Scientist: Let's start with the surface the binder covers. It is a mostly greasy patch made of helices and the loops beside them, with polar and charged residues around it. The target is a GntR family transcriptional regulator from Bacillota, one of a large group of bacterial proteins that bind DNA to control genes. The binder is a nanobody. These are the starting sequences, each numbered straight along the chain.

Target: MFILDYKTKIPIYEQIQSQVINFIALGLLKPNQQLPAVRQLASDLGVNPNTVAKAYQELEKQGYIVSQTGRGTFISDSKAALTSLKKDYLSELKALLVKMKAINVPILEISEVVNSIFEERGIQ
Starting nanobody: QVQLVETGGGLVQPGGSLRLSCTASGFSFPIEVGTWYRQAPGKQRELVAVILVLFGSTNYTDSVRGRFTISRDNTKNMVYLQMNSLKPEDTAVYYCNVNLTDSWGQGTQVTVSS

Modelled complex:
């Protein structure tokens, strides 16, 4: 959910960064879509502009956005960042599965979870 | 415990208009993300429209761009979908979501037929 949580210990710039990545992954932000200027987003969020600037800098380092001098900041049309994200998620999944194997979670139970998520047909 | 209720569907002729409403309850924070999805018989649910309030942006699937408009009313905790120039291809059950919650309503049926 795109709401800043001031009660958590997660830095605000990391929260902004993670939410933008999530919107890209879900298709809510499209390639080449323009993002708000740093000062505009900072004003709307009620945070220091340097916090938003840091989030944008980190997103650009990771390849999710690009800055174009005189034109603004845009969602990258490169698939490299999404490929890297998929690889990281699969690595996290593998680590979790090793832990589950160590406590004898049956593969059938794991398969049922996977099937319920990926074979979802709709709502209701 | 977010609860979502979709209303405003119905039967309309091609070229007609409908305004769908999404009422969200069970939470006390503002709507920052509003989405509409639709599901036609035999098809997967597809994203139709999104409003990202803090990003000042709206996006639409290509088939509805220029005809549908998503908006929100924070004072009423509502998200809307104005649907103009309706086509038979728009026939579906329409579902809303707010703030990417895991909850879903029953949806509202839109049928476009002559």
């Amino acid at each position: 959910m795109f709401i800043l949580d001031y009660k958590t210990k997660i830095p605000i710039y990391e929260q902004i960064q993670s939410q933008v990545i999530n919107f890209i992954a879900l298709g809510l932000l499209k390639p080449n879509q323009q993002l708000p200027a740093v000062r505009q987003l900072a004003s709307d969020l009620g945070v220091n502009p340097n916090t938003v600037a840091k989030a944008y800098q980190e997103l650009e380092k990771q390849g999710y956005i690009v800055s174009q001098t005189g034109r603004g900041t845009f969602i990258s049309d490169s698939k490299a960042a999404l490929t890297s994200l998929k690889k990281d998620y699969l690595s996290e999944l593998k680590a979790l599965l090793v832990k589950m194997k160590a406590i004898n979670v049956p593969i059938l139970e794991i398969s049922e979870v996977v099937n319920s998520i990926f074979e979802e047909r709709g709502i209701q | 415990q977010v609860q979502l209720v979709e209303t405003g569907g119905g039967l309309v002729q091609p070229g007609g208009s409908l305004r769908l409403s999404c009422t969200a309850s069970g939470f006390s924070f503002p709507i920052e993300v509003g989405t509409w999805y639709r599901q036609a018989p035999g098809k997967q649910r597809e994203l139709v429209a999104v409003i990202l309030v803090l990003f000042g942006s709206t996006n639409y699937t290509d088939s509805v761009r220029g005809r549908f408009t998503i908006s929100r009313d924070n004072t009423k905790n509502m998200v809307y979908l104005q649907m103009n120039s309706l086509k038979p291809e728009d026939t579906a059950v329409y579902y809303c979501n707010v703030n990417l919650t895991d909850s879903w309503g029953q949806g509202t049926q839109v049928t476009v037929s002559s």

How does the nanobody sit on that patch?

Colleague: Mostly through CDR2. Its F55 reaches into a pocket formed by the target's V20, F23, L29, L35 and P36. Beside it, L52 packs against the target's F23, L28 and L29, while L54 lies against F2, D44 and L45. CDR2 also supplies the polar contacts: S57 hydrogen-bonds to the target's Q33, and N59 to Q33 and the backbone of L28. L100 in CDR3 adds packing on the target's F23, L26 and L28. All of this is computed, the poses and the verdicts on binding alike; nothing has been measured, and whether any of these designs binds is unknown.

Scientist: Take the starting design as the reference, then. The first variant carries V50→A and L52→M, both in CDR2. V50 packs on the target's L28, and L52 on F23, L28 and L29. What happens?

Colleague: The pair is predicted to impair binding, so the reference stays. The model finds no placement for the new side chains that can be trusted, so their contacts can't be read. Alanine is smaller than valine and probably fills less of the space beside L28. Methionine is about as greasy as leucine, so its share is unclear.

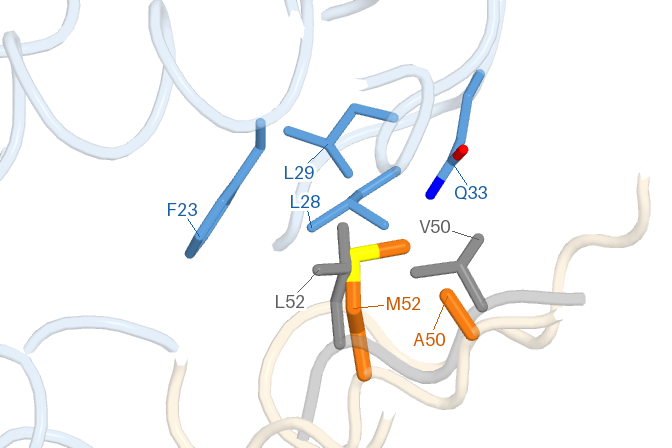
Close-up of V50→A and L52→M, old side chains gray and new ones orange, with the target's F23, L28, L29 and Q33 in blue. Here and below, any dashes link polar atoms that lie close in one sampled model; the text goes by what most predictions agree on, which may be fewer bonds.

Scientist: Next, V50→Y together with T35→Q. V50 has the same packing on the target's L28, and T35, in CDR1, only grazes that residue.

Colleague: Predicted binding is weaker, and the reference is unchanged. Again the new contacts can't be placed reliably. Both replacements are much larger than the originals, so crowding near L28 is a plausible cause, but the variant can't say which one matters.

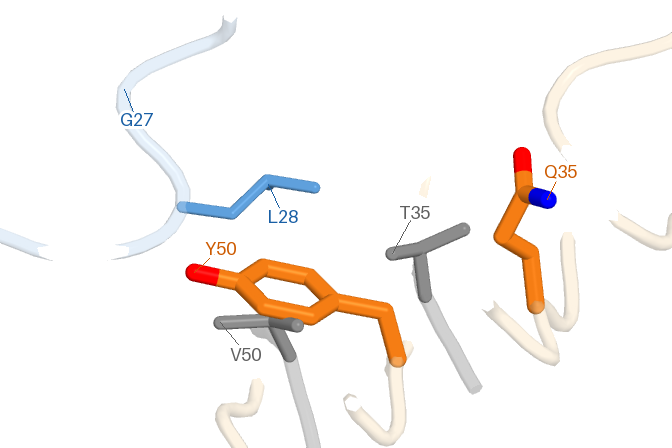
Close-up of T35→Q and V50→Y, with the target's G27 and L28.

Scientist: Now two neighbors in CDR2, L54→V and F55→L. L54 packs on the target's F2, D44 and L45. F55 fills the pocket of V20, F23, L29, L35 and P36.

Colleague: This variant is predicted to destabilize the complex strongly, and it is not carried forward. Its own pose is too uncertain to show what the new residues touch. Both substitutions shrink a greasy side chain, and the second also removes an aromatic ring, so poorer filling of the patch is the likely reason.

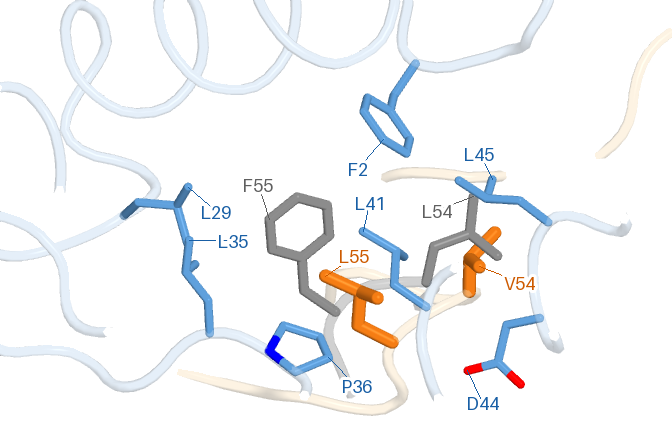
Close-up of L54→V and F55→L, the variant laid onto the earlier design's pose, with the target's F2, L29, L35, P36, L41, D44 and L45.

Scientist: What about CDR3, with N99→L and L100→I? N99 lightly brushes the target's M1, and L100 packs on F23, L26 and L28.

Colleague: Together they are predicted to be damaging, and the reference holds. No reliable contacts emerge for either new residue. Isoleucine is as greasy as leucine but branches differently, so it may fit the same space less well. The effect of N99→L can't be separated from that.

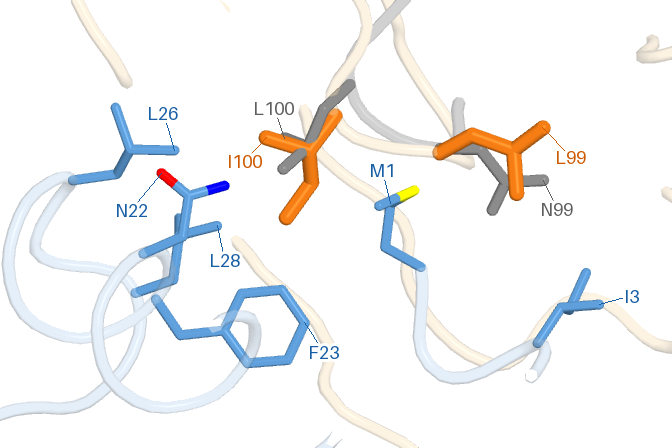
Close-up of N99→L and L100→I, with the target's M1, I3, N22, F23, L26 and L28.

Scientist: Back to L54, this time as L54→F, paired with N99→S. The old contacts are as before: L54 on the target's F2, D44 and L45, and N99 just touching M1.

Colleague: The variant is predicted to bind more weakly, so the reference remains. The modelled pose is too unsure to reveal new contacts, and the old ones don't explain the result. Phenylalanine is greasy enough for that spot, and N99 had little contact to lose.

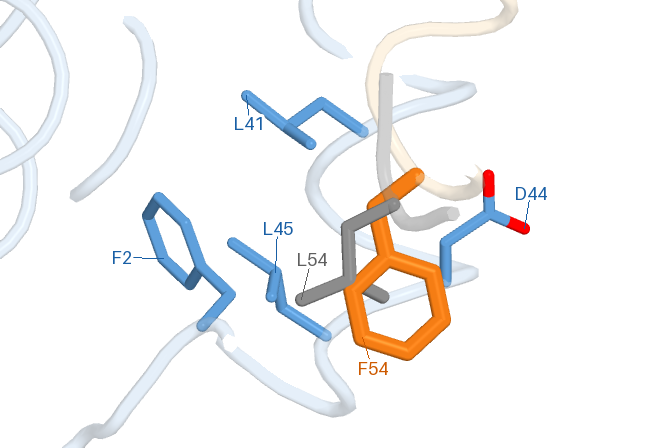
Close-up of L54→F, with the target's F2, L41, D44 and L45.

Scientist: The next variant combines F29→R in CDR1 with N59→G in CDR2. F29 makes slight contact with the target's M1. N59 hydrogen-bonds to Q33 and to the backbone of L28, and packs on K30.

Colleague: Predicted binding is much weaker, and the reference stands. The new residues have no dependable pose. Glycine has no side chain to replace N59's hydrogen bonds, which probably contributes, though the pairing leaves the role of F29→R open.

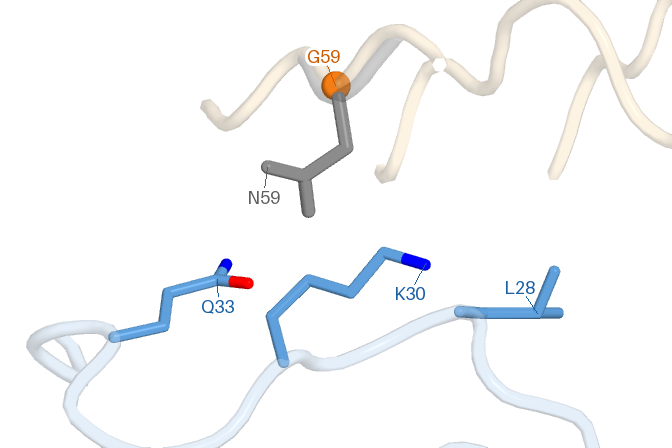
Close-up of N59→G, the variant laid onto the earlier design's pose, with the target's L28, K30 and Q33.

Scientist: Then V50→I with L54→V, both in CDR2. V50 lies on the target's L28, L54 on F2, D44 and L45.

Colleague: This one is predicted to be severely damaging, and it is dropped. Where the new side chains settle is uncertain. One grows and the other shrinks, so the likely problem is a mismatch in size, since all four residues are greasy.

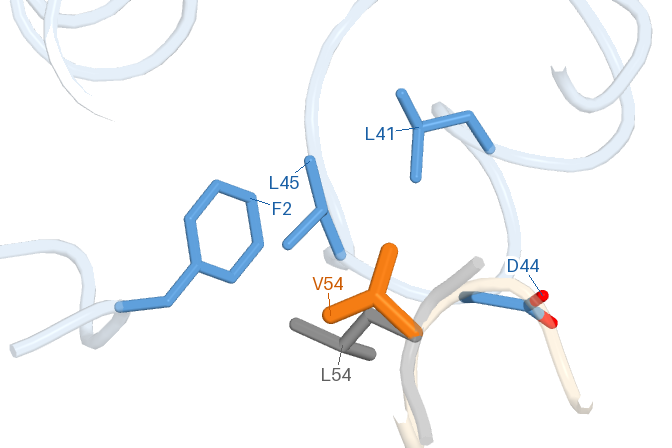
Close-up of L54→V, the variant laid onto the earlier design's pose, with the target's F2, L41, D44 and L45.

Scientist: F29→H and F55→L come next. F29 has its faint contact with the target's M1, and F55 has its pocket of V20, F23, L29, L35 and P36.

Colleague: The variant is predicted to bind far more weakly, leaving the reference in place. Its contacts can't be read with confidence. Leucine is smaller than phenylalanine and lacks the ring, so it probably leaves the pocket partly empty; how much F29→H adds is unknown.

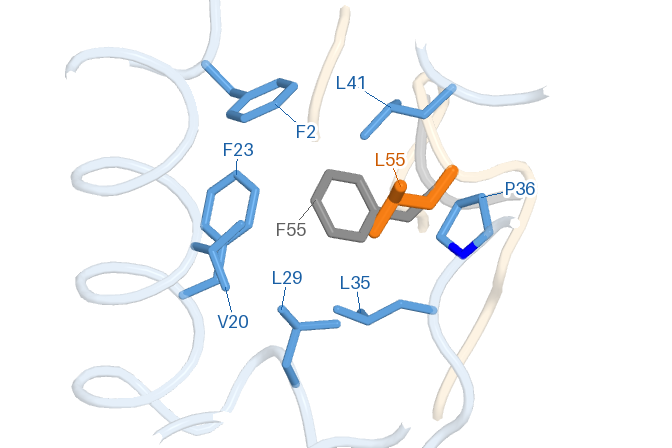
Close-up of F55→L, the variant laid onto the earlier design's pose, with the target's F2, V20, F23, L29, L35, P36 and L41.

Scientist: And L54→G with T58→I? L54 packs on the target's F2, D44 and L45, while T58, also in CDR2, has no lasting contact with the target.

Colleague: A large loss: the pair is predicted to destabilize the complex, and the reference is kept. The model gives no firm position for either new residue. Glycine offers no side chain to pack on F2 and L45, which is the simplest explanation, but T58→I isn't tested apart from it.

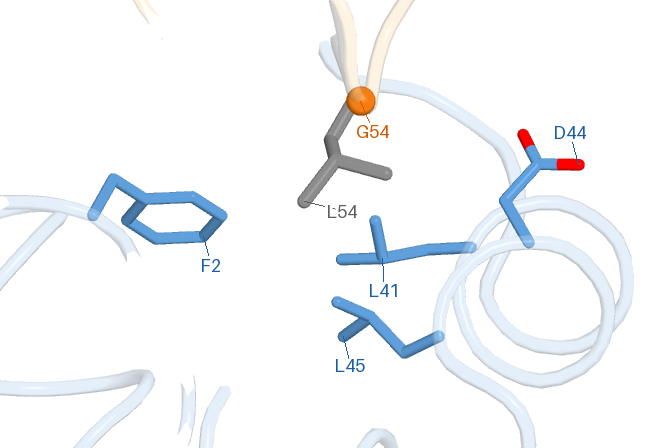
Close-up of L54→G, the variant laid onto the earlier design's pose, with the target's F2, L41, D44 and L45.

Scientist: Now E32→N in CDR1 and G56→R in CDR2. E32 only skims the target's F2, and G56 has no steady contact.

Colleague: This variant is predicted to improve binding, and it becomes the new reference. N32 now hydrogen-bonds to the backbone of the target's F2. R56 packs on Q40 and forms a salt bridge with D44, a match of positive to negative charge. Both additions plausibly help, but their shares can't be divided.

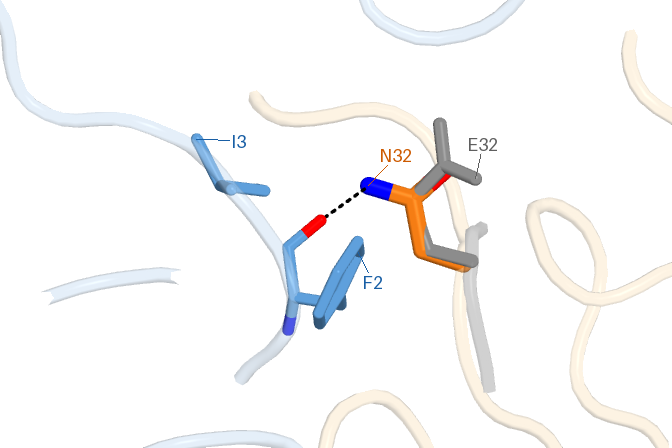
Close-up of E32→N, with the target's F2 and I3.

Scientist: From that reference, F29→G in CDR1 and L54→F in CDR2. In this pose F29 packs on the target's I3, and L54 on F2 and D44.

Colleague: Predicted binding is stronger, so both substitutions are carried forward. G29 has no steady contact, so the I3 packing from that position is gone. F54 packs on I3, D44 and L45. The larger aromatic side chain probably covers more of the greasy surface there. The same L54→F sat in a losing pair earlier, with N99→S and without N32 and R56, so its benefit may depend on its surroundings.

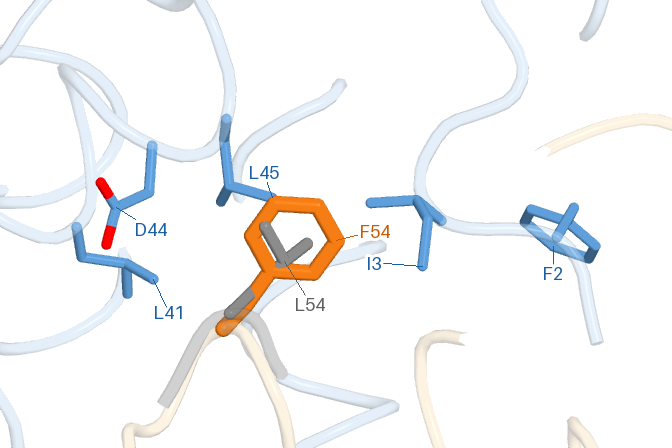
Close-up of L54→F, with the target's F2, I3, L41, D44 and L45.

Scientist: T58→I returns, now with D102→S in CDR3. T58 still has no steady contact, and D102 lies close to the target's R121 without really engaging it.

Colleague: The pair is predicted to be advantageous and becomes the reference. Neither I58 nor S102 makes a steady contact with the target, so the contacts don't explain the gain. D102 and R121 even carry opposite charges, so losing that proximity isn't an obvious benefit.

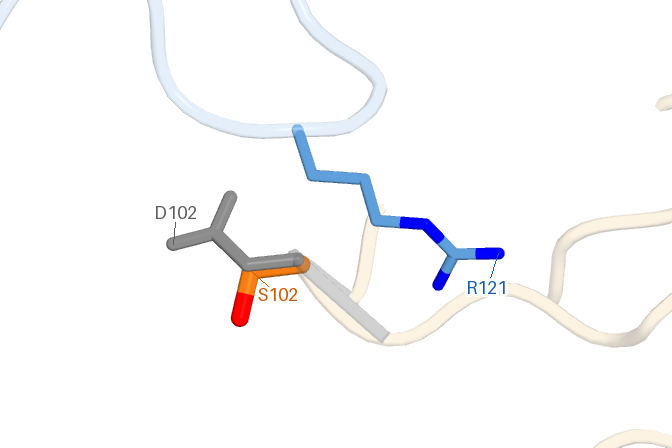
Close-up of D102→S, with the target's R121.

Scientist: Next are P30→D in CDR1 and L100→Y in CDR3. P30 has no steady contact; L100 packs on the target's F23 and L28.

Colleague: The variant is predicted to impair binding, and the reference is retained. D30 touches nothing steadily, and Y100 only skims the target's M1 and N22. The packing on F23 and L28 disappears, as does N32's hydrogen bond to the backbone of F2. Tyrosine is bulkier and more polar than leucine, so it probably suits that greasy spot less well.

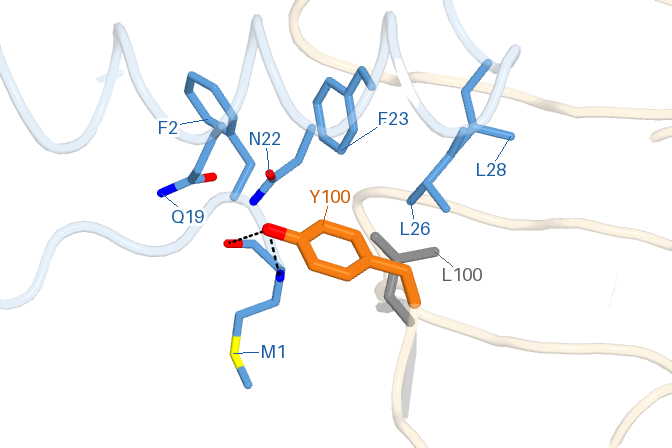
Close-up of L100→Y, with the target's M1, F2, Q19, N22, F23, L26 and L28.

Scientist: What if CDR1 goes back to its starting residues, G29→F and N32→E? G29 has no steady contact, and N32 hydrogen-bonds to the backbone of the target's F2.

Colleague: Predicted binding is weaker, so G29 and N32 stay. F29 regains its packing on the target's I3, but E32 merely grazes F2 and its hydrogen bond is missing. That loss may outweigh the regained packing, though the two reversals come together.

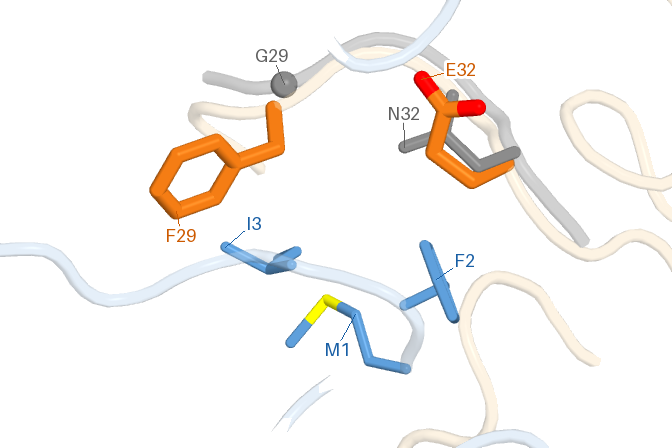
Close-up of G29→F and N32→E, with the target's M1, F2 and I3.

Scientist: N32→F, then, with V50→Y. N32 has that same hydrogen bond, and V50 packs on the target's L28.

Colleague: They are predicted to be highly damaging together, and the reference stands. F32 packs on the target's F2 and I3, and Y50 both packs on L28 and hydrogen-bonds to its backbone. But N59 loses its own hydrogen bond to that backbone, L47 in the framework comes off L28, and F55 no longer packs on F2. The larger side chains probably disturb their neighbors more than their new contacts repay.

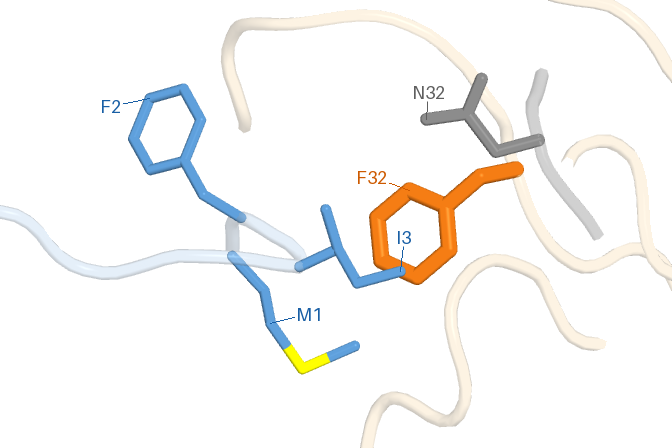
Close-up of N32→F, with the target's M1, F2 and I3.

Scientist: Two more CDR2 positions, L52→F and N59→L. L52 packs on the target's F23, L28 and L29. N59 hydrogen-bonds to Q33 and the backbone of L28, and packs on K30.

Colleague: The result is a large predicted loss of binding, and the variant is set aside. No trustworthy contacts can be given for F52 or L59. Leucine can't make N59's side-chain hydrogen bonds, and phenylalanine is bulkier than the leucine it replaces. Either could be responsible.

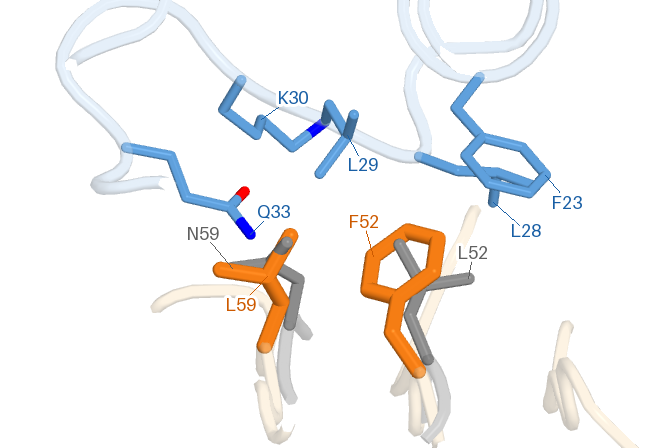
Close-up of L52→F and N59→L, with the target's F23, L28, L29, K30 and Q33.

Scientist: S28→T in CDR1 with N99→F in CDR3. Neither old residue has a steady contact in the reference.

Colleague: This pair is predicted to be tolerated, with binding about the same, so the reference doesn't change. T28 still touches nothing steadily, while F99 packs on the target's M1. Nearby, F27 also gains packing on M1, N32 on F2 and T35 on L28. The added contacts bring no predicted benefit, and the model doesn't show why.

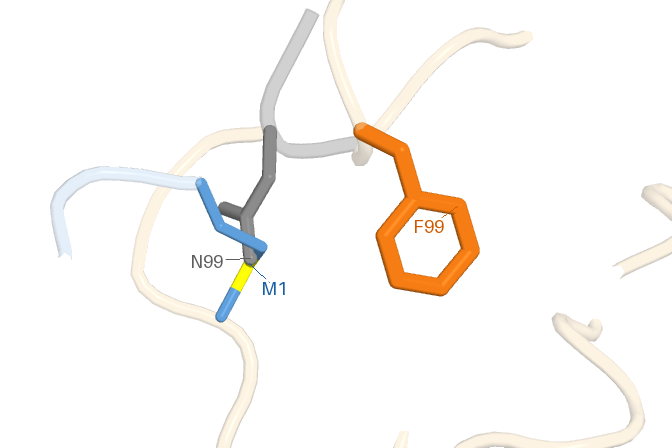
Close-up of N99→F, the old binder laid onto the new pose, with the target's M1.

Scientist: And F54→L with S102→D, which restores the starting residues at both positions? F54 packs on the target's F2, D44 and L45, and S102 has no steady contact.

Colleague: The variant is predicted to bind more weakly, and F54 and S102 are kept. L54 still packs on F2 and D44 but not on L45, and N32 loses its hydrogen bond to the backbone of F2. The smaller side chain probably covers less of the surface. D102 makes no steady contact, so its part is unexplained.

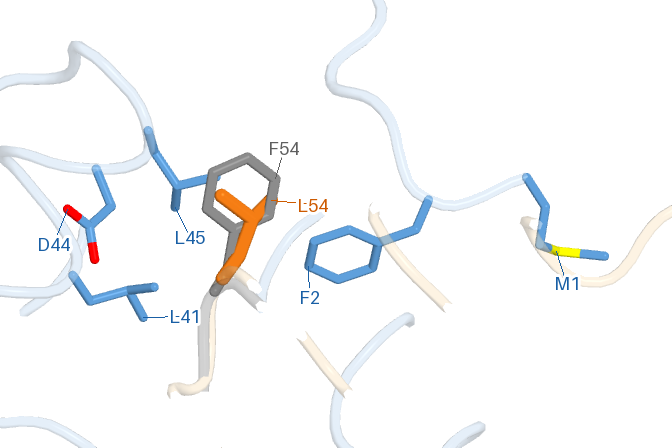
Close-up of F54→L, with the target's M1, F2, L41, D44 and L45.

Scientist: Which design comes out best overall?

Colleague: The reference as it now stands: the starting nanobody with F29→G, E32→N, L54→F, G56→R, T58→I and D102→S. It is predicted to bind much more tightly than the start, though confidence in its modelled interface is only moderate.

Final nanobody: QVQLVETGGGLVQPGGSLRLSCTASGFSGPINVGTWYRQAPGKQRELVAVILVFFRSINYTDSVRGRFTISRDNTKNMVYLQMNSLKPEDTAVYYCNVNLTSSWGQGTQVTVSS

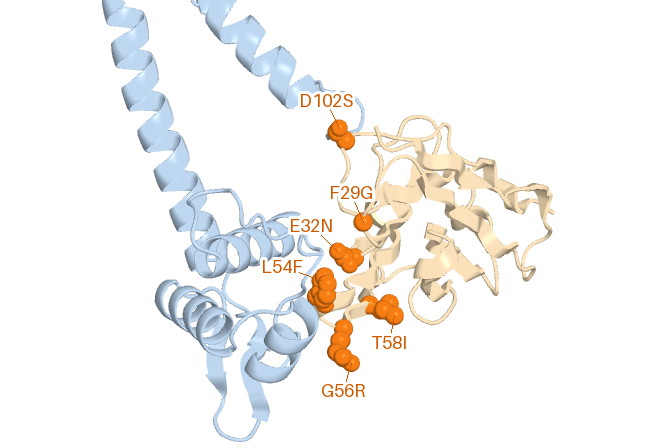
The whole final complex, target pale blue and binder pale orange, with the side chains that differ from the start shown as orange spheres.

Scientist: So what does this target want from a binder?

Colleague: The predictions favor a greasy CDR2 core with polar contacts around it. At position 55 they favor phenylalanine, which fills the pocket around the target's F23, L29, L35 and P36; both variants with leucine there lose heavily. At 54 they favor a large greasy side chain against F2, D44 and L45. Valine and glycine appear only in large losses, and phenylalanine looks best once N32 and R56 are present. Leucine at 52 and valine at 50 are worth keeping, since no replacement tried at either belongs to an improved variant.

Scientist: And the polar positions?

Colleague: Asparagine at 59 holds the target's Q33 and the backbone of L28, and variants with glycine or leucine there do much worse. Asparagine at 32 suits the backbone of F2 better than glutamate or phenylalanine seems to. Arginine at 56 answers the negative charge of D44, though it is tried only once, alongside E32→N.

Scientist: What about CDR3, and the positions that touch little?

Colleague: Leucine at 100 is favored for packing on the target's F23 and L28; isoleucine and tyrosine both sit in weaker variants. Position 99 gives no clear rule. Glycine at 29, isoleucine at 58 and serine at 102 come with gains that their own contacts don't explain, so they are weaker lessons. What to avoid is shrinking the residues that fill the greasy patch, crowding L28, or giving up the hydrogen bonds of N32 and N59. New contacts alone are a poor guide, because some variants gain them and still fare no better or worse. And since every variant changes two positions at once, each of these lessons is a lead to test one substitution at a time.